Changes to a nanobody against a Marinimicrobia OB-fold protein

The target is an OB-fold nucleic acid binding domain-containing protein from a Marinimicrobia bacterium.

Target sequence: MGAYGFFLHQKEETKFTDKPSLTISSKDLFWRFEVGEGNNIVGEIVSVSGMITDISDSSISLNNSVICWIEKNSFEKRLNKNDTISLRGRCLGFDKNQKKVQLDYIKILDS

Starting nanobody, numbered sequentially along the chain: QVQLVESGGGLVQAGDSLRLSCAASGRINDDYIVAWFRQAPGKEREFVAAIRLDGGPTYYADSVRGRFTISKDNAKNTVNLRMNSLKSEDTAIYYCAARPFLSGFIVTEPGNYAYWGQGTQVTVSS

In silico complex, binder last:
């Protein structure tokens, strides 16, 4: 087994750990996909920071650029539009219909 | 509502360097992308480089990567294109263009840009 194959196996297992592969702003994550450099991020656990621009029972949007899919009533009511937050999730890629990068398996990072 | 004025074009020899400036005015803010495009005679406009004005990332066409540098000058409120190692193939009219960050997708597509300058001629002689 070459070192390359080992790295691919390691990368798949880290998708479901608490340690993110990347820490990035919502706008920079969107930029990665806009310039065609987002494929390396799909499937990865990422930490994303940004300002809440929309919030619903099923989603949180950051800077109109990243949509985070959540379970209904999965978070305490401490999240408001215009709050700046950090969260961790699995990157699903870019959705052309919503024009946003999608995340799921969301964990809000708070103190 | 956004106005763009290019400057710095001229006649140079192959191997020379040149610096273009794009002065932006009006209702432009950090949520904009500014890009340089160029158009040689008989060809369509092609993407050269882009920068997000919040101090974020840049992006370059393969043909200029490593030779050209796009940057923002906050003191002068300009976006600059430093062009090193110029080739005759770089001869073109260079245009500055701008759009809001989320107004389109695909940073290299000229149809996504709302505002355009008048262009500045760069001619590289061998």
């Amino acid at each position: 087994m070459g070192a390359y194959g080992f790295f691919l196996h390691q990368k798949e297992e880290t998708k479901f750990t608490d340690k993110p592969s990347l820490t990035i702003s919502s706008k920079d994550l969107f930029w990665r996909f806009e310039v065609g450099e987002g494929n390396n991020i799909v499937g990865e656990i990422v930490s994303v920071s940004g300002m809440i621009t929309d919030i619903s029972d099923s989603s949180i949007s950051l800077n109109n650029s990243v949509i985070c899919w959540i379970e209904k009533n999965s978070f305490e009511k401490r999240l408001n539009k215009n709050d700046t937050i950090s969260l961790r999730g699995r990157c699903l890629g870019f959705d052309k219909n919503q024009k946003k990068v999608q995340l799921d398996y969301i964990k809000i990072l708070d103190s | 509502q956004v106005q763009l004025v290019e400057s710095g074009g001229g006649l140079v020899q192959a191997g020379d360097s040149l610096r273009l400036s794009c002065a932006a005015s009006g209702r432009i803010n950090d949520d904009y992308i500014v890009a340089w495009f160029r158009q040689a005679p008989g060809k369509e406009r092609e993407f050269v480089a882009a920068i997000r004005l919040d101090g974020g990332p840049t992006y370059y066409a393969d043909s200029v990567r490593g030779r050209f540098t796009i940057s923002k000058d906050n003191a002068k409120n300009t976006v600059n294109l430093r062009m090193n190692s110029l080739k005759s193939e770089d001869t073109a009219i260079y245009y500055c263009a701008a759009r809001p960050f989320l107004s389109g997708f695909i940073v290299t597509e000229p149809g996504n840009y709302a505002y355009w300058g008048q262009g500045t001629q760069v001619t590289v002689s061998s």

All structures and effects on binding described here come from computation, not experiment.

Design 1. R52K changes a CDR2 arginine that lies against target K27 and W31, hydrogen-bonds to the K27 backbone and forms a salt bridge with D28. It is predicted to bind far more weakly than the starting nanobody, which remains the reference. No reliable pose emerges. Lysine keeps the charge, so the site probably also needs arginine's reach and its flat guanidinium group.

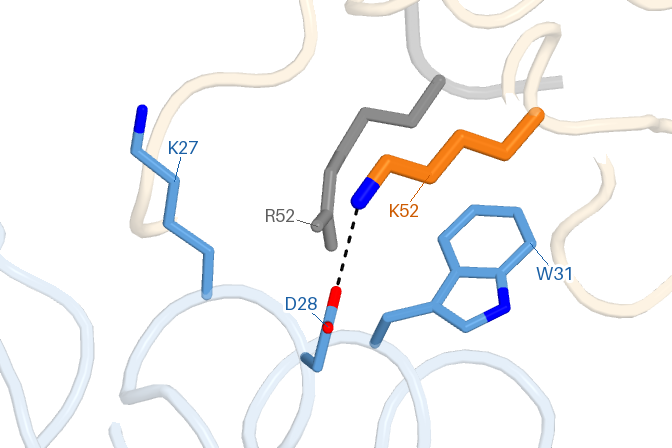
R52K beside target K27, D28 and W31, with the old side chain gray, the new one orange and target residues blue. In every panel, a dashed line is a polar contact in that particular model; the text counts only contacts that most of the models share.

Design 2. Y59D replaces a CDR2 tyrosine that rests against target W31 and V35. The change is predicted to be strongly deleterious, and the binder's position becomes uncertain. A short, charged side chain is probably a poor cover for these nonpolar residues, and target E37 nearby may repel it.

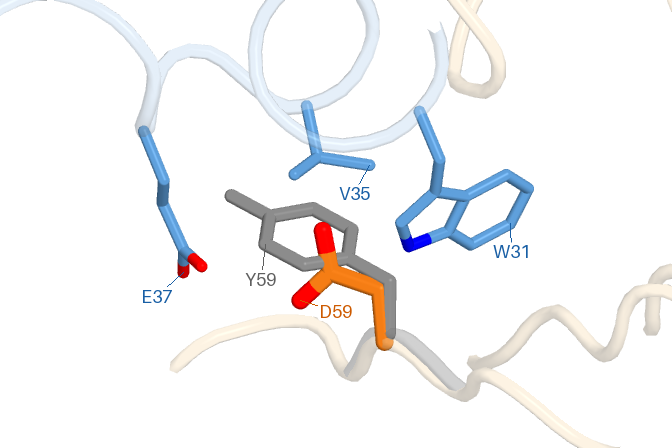
Y59D overlaid on the reference pose, with target W31, V35 and E37.

Design 3. D54Y alters a CDR2 aspartate that only grazes target K27. The design underperforms badly in silico and has no dependable pose. So faint a contact does not explain the loss, though aspartate may support the loop's turn or complement the lysine's charge.

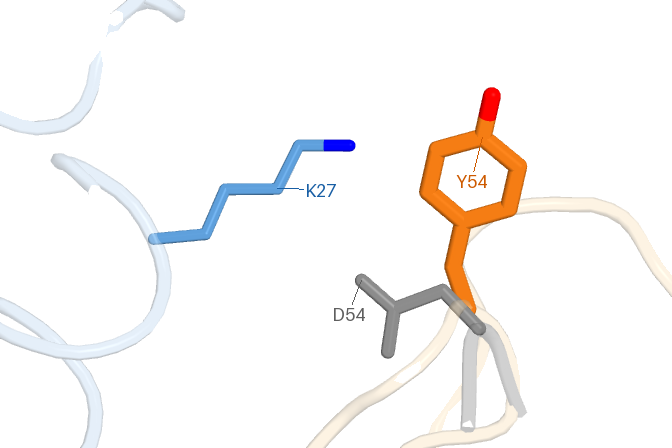
D54Y overlaid on the reference pose, with target K27.

Design 4. I33D changes the CDR1 isoleucine in contact with target W31. Predicted binding is much worse, with no well-defined complex. The likely cost is placing a carboxylate, which needs water or polar partners, where a hydrocarbon side chain meets the indole ring.

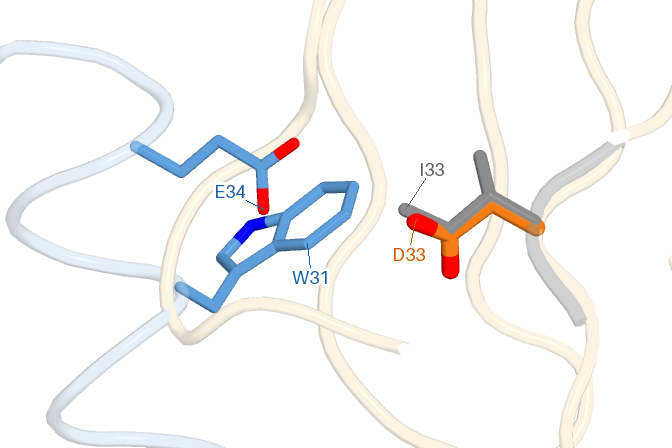
I33D overlaid on the reference pose, with target W31 and E34.

Design 5. F101Y adds a hydroxyl to a CDR3 ring that sits against target K27 and F30. The change is predicted to be neutral and is not kept. Tyrosine preserves both contacts and hydrogen-bonds to the K27 backbone, while binder V107 loses contact with target E34. The ring appears to do the useful work, with no net gain from the hydroxyl.

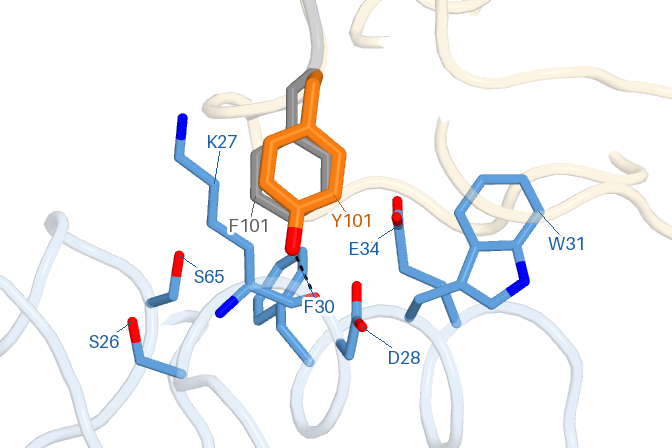
F101Y among target residues including K27, F30, W31 and E34.

Design 6. P57V in CDR2 is combined with R99I, F101L and L102Q in CDR3. In the reference, P57 contacts target W31, R99 forms a salt bridge with E34, F101 meets K27 and F30, and L102 meets F30 and N64. The combination is predicted to bind far more weakly, and no convincing pose is found. It removes a charge pair and alters several nonpolar contacts at once, so no single change can be blamed.

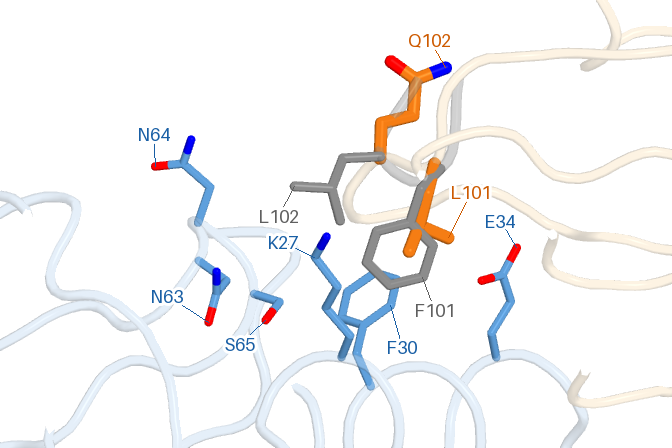
F101L and L102Q overlaid on the reference pose, near target K27, F30, E34 and N64.

Design 7. F105L replaces a CDR3 phenylalanine lying against target F33, E34 and F94. It is predicted to bind better and becomes the reference. The leucine itself only brushes E34, but binder F101 now contacts E34, the L102 backbone hydrogen-bonds to it, and Y59 hydrogen-bonds to target E37. Removing the bulky ring may let CDR3 settle more closely around E34 on the target helix.

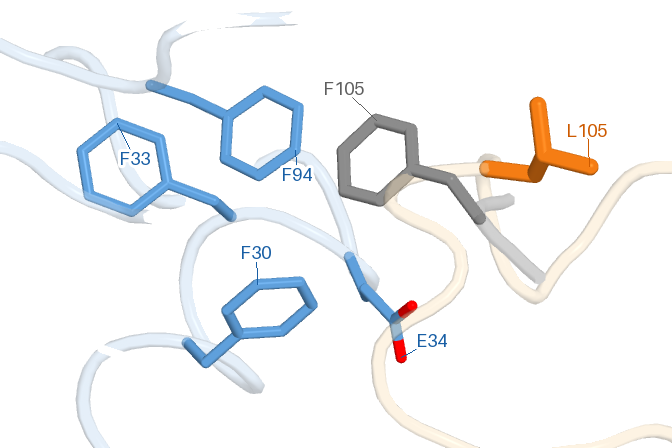
F105L with target F30, F33, E34 and F94.

Design 8. I33G, D54L, Y59P and F101Y are made together. Beforehand, binder I33 touches target W31, D54 skims K27, Y59 meets V35 and hydrogen-bonds to E37, and F101 contacts K27, F30, W31 and E34. The set is predicted to be highly deleterious, leaving the pose unresolved. F101Y was tolerated in the starting nanobody, so suspicion falls on the other changes, which strip away side chains facing the helix and may distort CDR2.

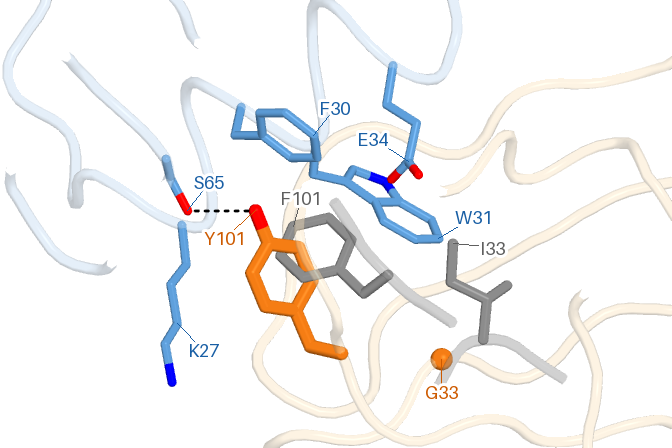
F101Y and I33G with target K27, F30, W31, E34 and S65.

Design 9. S103N enlarges a CDR3 serine whose backbone hydrogen-bonds to target E34. This design falls far below the reference in silico. The asparagine makes only glancing contact with target F30, E34 and K99, and the backbones of binder residues 102 and 103 both lose their bonds to E34. The loop's close fit around the glutamate probably requires a small residue here.

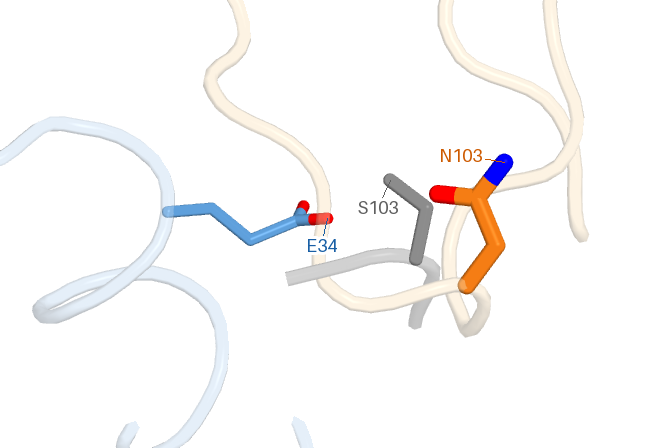
S103N beside target E34.

Design 10. L102F changes a CDR3 leucine that contacts target F30 and S65 and bonds to E34 through its backbone. Much weaker binding is predicted. The phenylalanine lies against target N64 instead, and the backbone bonds to E34 from binder residues 102, 103 and 104 disappear. The rigid ring seems not to fit beside F30 and may displace the loop.

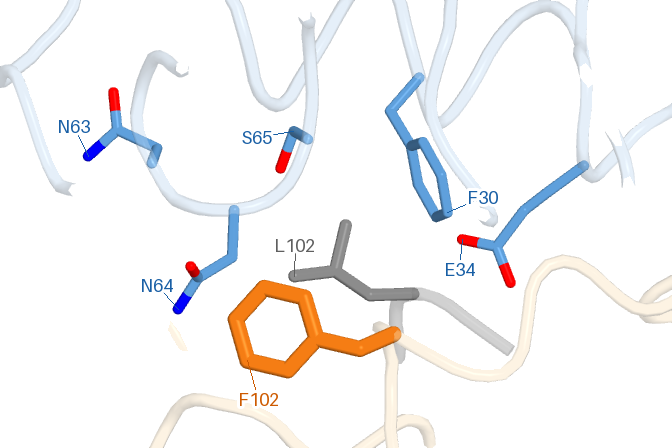
L102F with target F30, E34, N63, N64 and S65.

Design 11. L105G removes the side chain of a CDR3 leucine that has only marginal contact with target E34. The design is predicted to bind about as well as the reference, which is retained. Glycine still grazes E34, although binder S103 and G104 lose their backbone bonds to it. The earlier gain at position 105 therefore probably reflects removal of phenylalanine more than any contact made by leucine. These particular backbone bonds also appear dispensable in this setting.

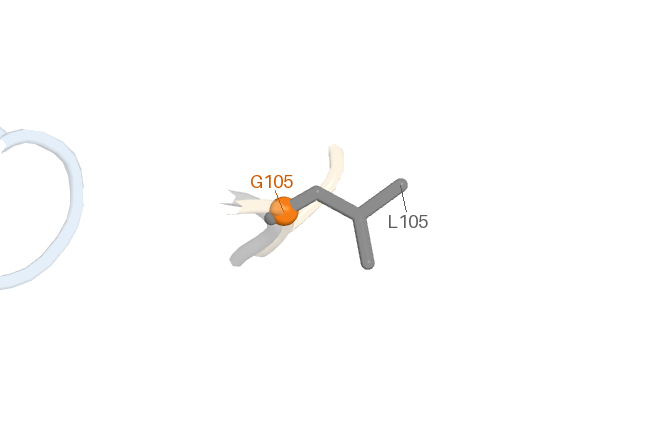
L105G, with no target residue close enough to be drawn.

Design 12. F101I replaces the CDR3 ring that contacts target K27, F30, W31 and E34. The change is predicted to be severely deleterious. Isoleucine makes no lasting contact and the pose shifts. Binder R52 loses its bonds to the K27 backbone and D28, and L102 loses its bond to E34. Since tyrosine was tolerated, the position seems to need an aromatic ring to seat the binder, and hydrophobicity alone is insufficient.

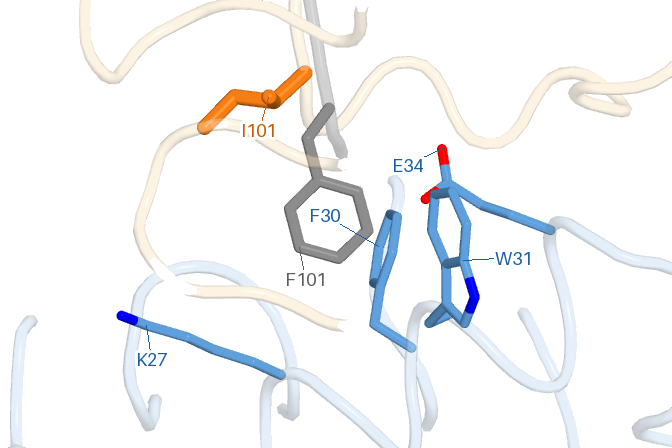
F101I with target K27, F30, W31 and E34.

Design 13. P100K, F101Y, L102S and N112S all lie in CDR3. P100 and N112 have no persistent target contact, whereas F101 meets target K27, F30, W31 and E34, and L102 meets F30, S65 and E34. The design is predicted to bind far worse and yields no trustworthy pose. Losing the leucine's nonpolar contact with F30 is a plausible cause, but it is not tested separately here.

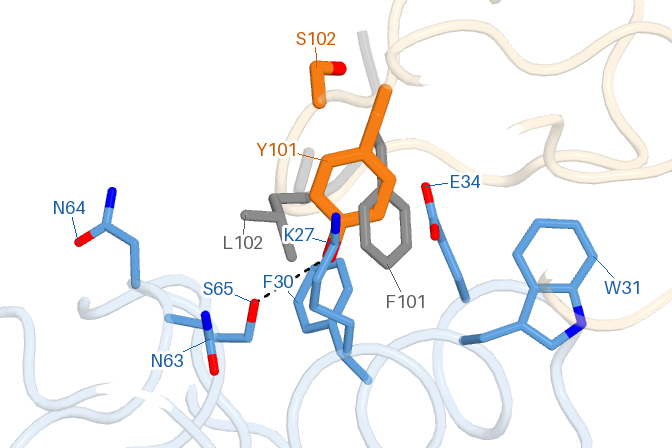
F101Y and L102S near target K27, F30, W31, E34 and S65.

Design 14. L102Q, this time alone, puts a polar amide in place of the leucine next to target F30 and S65. It underperforms by a wide margin in silico, without a settled pose. Together with L102F, this suggests that the site needs a side chain that is both nonpolar and suitably shaped. The same change may have contributed to the loss in design 6.

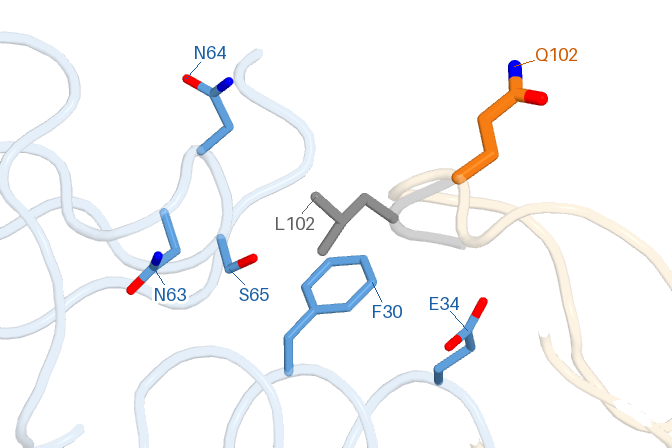
L102Q with target F30, E34, N63, N64 and S65.

Design 15. R52P, D54E and T58I in CDR2 accompany S103N in CDR3. Binder R52 engages target K27, D28 and W31, D54 and T58 lightly touch K27 and W31 respectively, and the S103 backbone bonds to E34. Predicted binding is far weaker, and the binder cannot be placed with certainty. S103N and a milder change at R52 were each damaging alone, so the result says little about D54E or T58I.

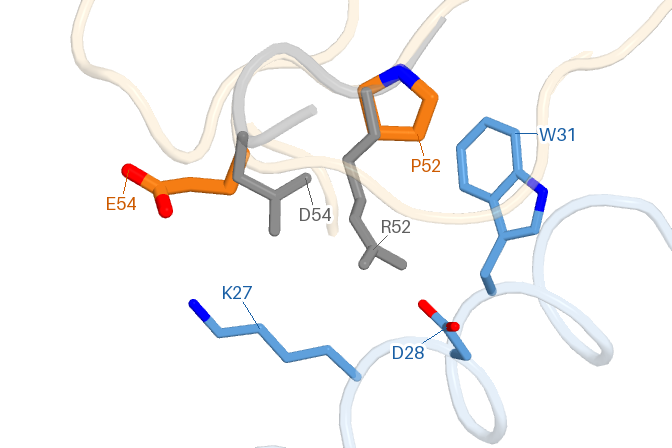
R52P and D54E overlaid on the reference pose, with target K27, D28 and W31.

Design 16. P100L changes a CDR3 proline that makes no sustained contact with the target. The change is predicted to be beneficial and is carried into the new reference. Leucine makes no sustained contact either, and binder R52 loses its hydrogen bond to the K27 backbone. The contacts do not account for the gain, though releasing proline's backbone constraint may help the neighboring F101 and L102 sit well.

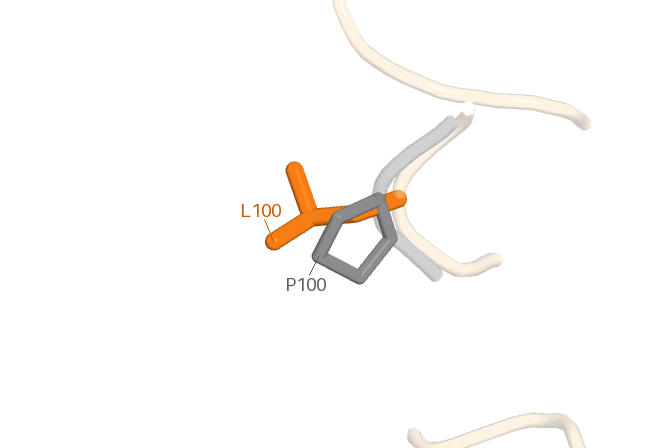
P100L, with no target residue near enough to be shown.

Design 17. S103N is now made in the reference carrying L100, where the serine backbone still bonds to target E34. The design is predicted to bind much more weakly, this time with no credible pose. Changing position 100 apparently does not make room for asparagine in this part of the loop.

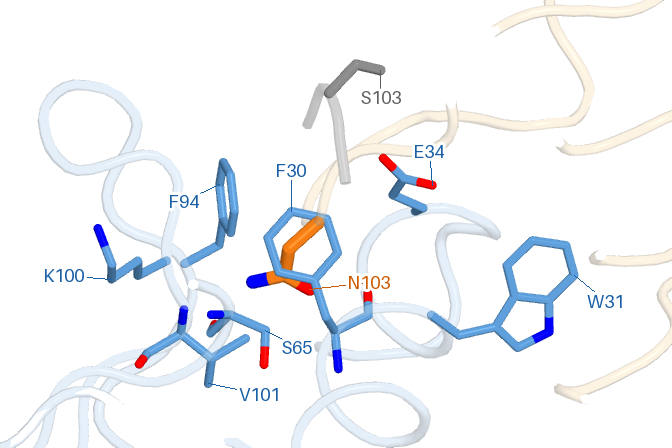
S103N overlaid on the reference pose, among target residues including F30, E34, S65 and F94.

Design 18. T58P in CDR2 is combined with I106L, Y113W and A114D in CDR3. T58 brushes target W31, I106 skims F33, E34 and G36, and Y113 and A114 have no regular target contact. The design outperforms the reference in silico and replaces it. P58 and L106 remain peripheral, with L106 also grazing target V35, while W113 and D114 form no stable contacts. Binder A50 now touches W31, and P57 exchanges its packing against W31 for a backbone hydrogen bond to it. A better fit around the tryptophan may explain the gain, but no individual change can be credited.

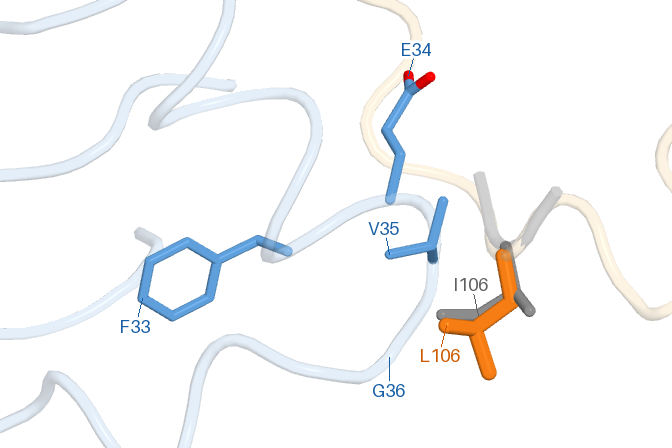
I106L with target F33, E34, V35 and G36.

Design 19. L102M changes the leucine that contacts target F30 and bonds to E34 through its backbone. The predicted effect is neutral, and leucine is kept. Methionine retains both interactions and also reaches target K27, N64 and S65, while binder L106 gains firmer contact with V35. A flexible nonpolar chain seems to fit where phenylalanine and glutamine do not, but the added contacts bring no evident benefit.

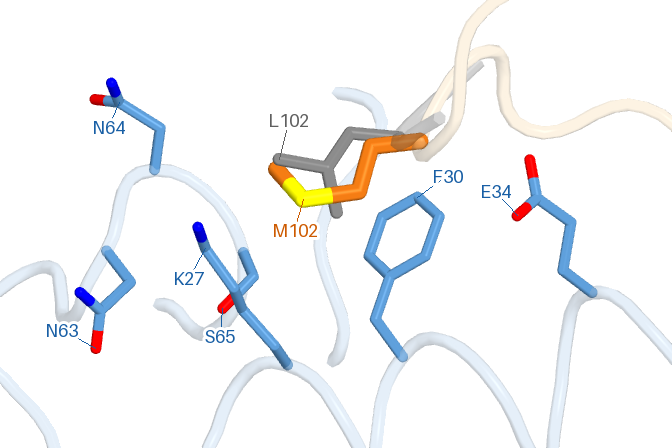
L102M with target K27, F30, E34, N63, N64 and S65.

The best overall is design 18, which carries T58P, P100L, F105L, I106L, Y113W and A114D. It has a well-defined modelled interface and is predicted to bind far better than the starting nanobody.

Final sequence: QVQLVESGGGLVQAGDSLRLSCAASGRINDDYIVAWFRQAPGKEREFVAAIRLDGGPPYYADSVRGRFTISKDNAKNTVNLRMNSLKSEDTAIYYCAARLFLSGLLVTEPGNWDYWGQGTQVTVSS

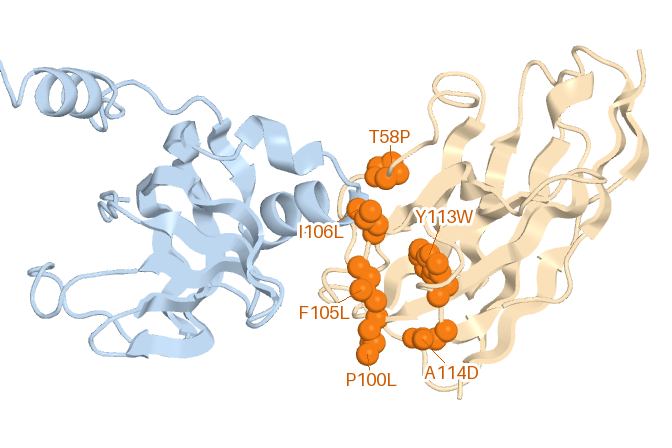
The final complex, with the target pale blue, the binder pale orange and side chains that differ from the start shown as orange spheres.

The predictions favor a binder that wraps the target's helical surface from K27 to E37, centered on W31 and E34. Binder I33, A50, R52, P57, Y59, F101 and V107 surround W31. Position 33 appears to need a nonpolar side chain, position 52 an arginine that pairs with target D28, and position 59 a residue like tyrosine that covers V35 and hydrogen-bonds to E37. Target E34 is held by a salt bridge from binder R99, which was never changed alone, and by backbone hydrogen bonds from L102, S103, G104 and V107.

Near target F30, the predictions favor phenylalanine or tyrosine at binder position 101, leucine or methionine at 102, and the small serine at 103. Leucine or glycine suits 105 better than phenylalanine, and leucine suits 100 better than proline. They argue against aspartate at 33 or 59, lysine at 52, tyrosine at 54, isoleucine at 101, phenylalanine or glutamine at 102, and asparagine at 103. The predicted gains come from changes at the edge of the interface or outside it, with the central side chains left intact.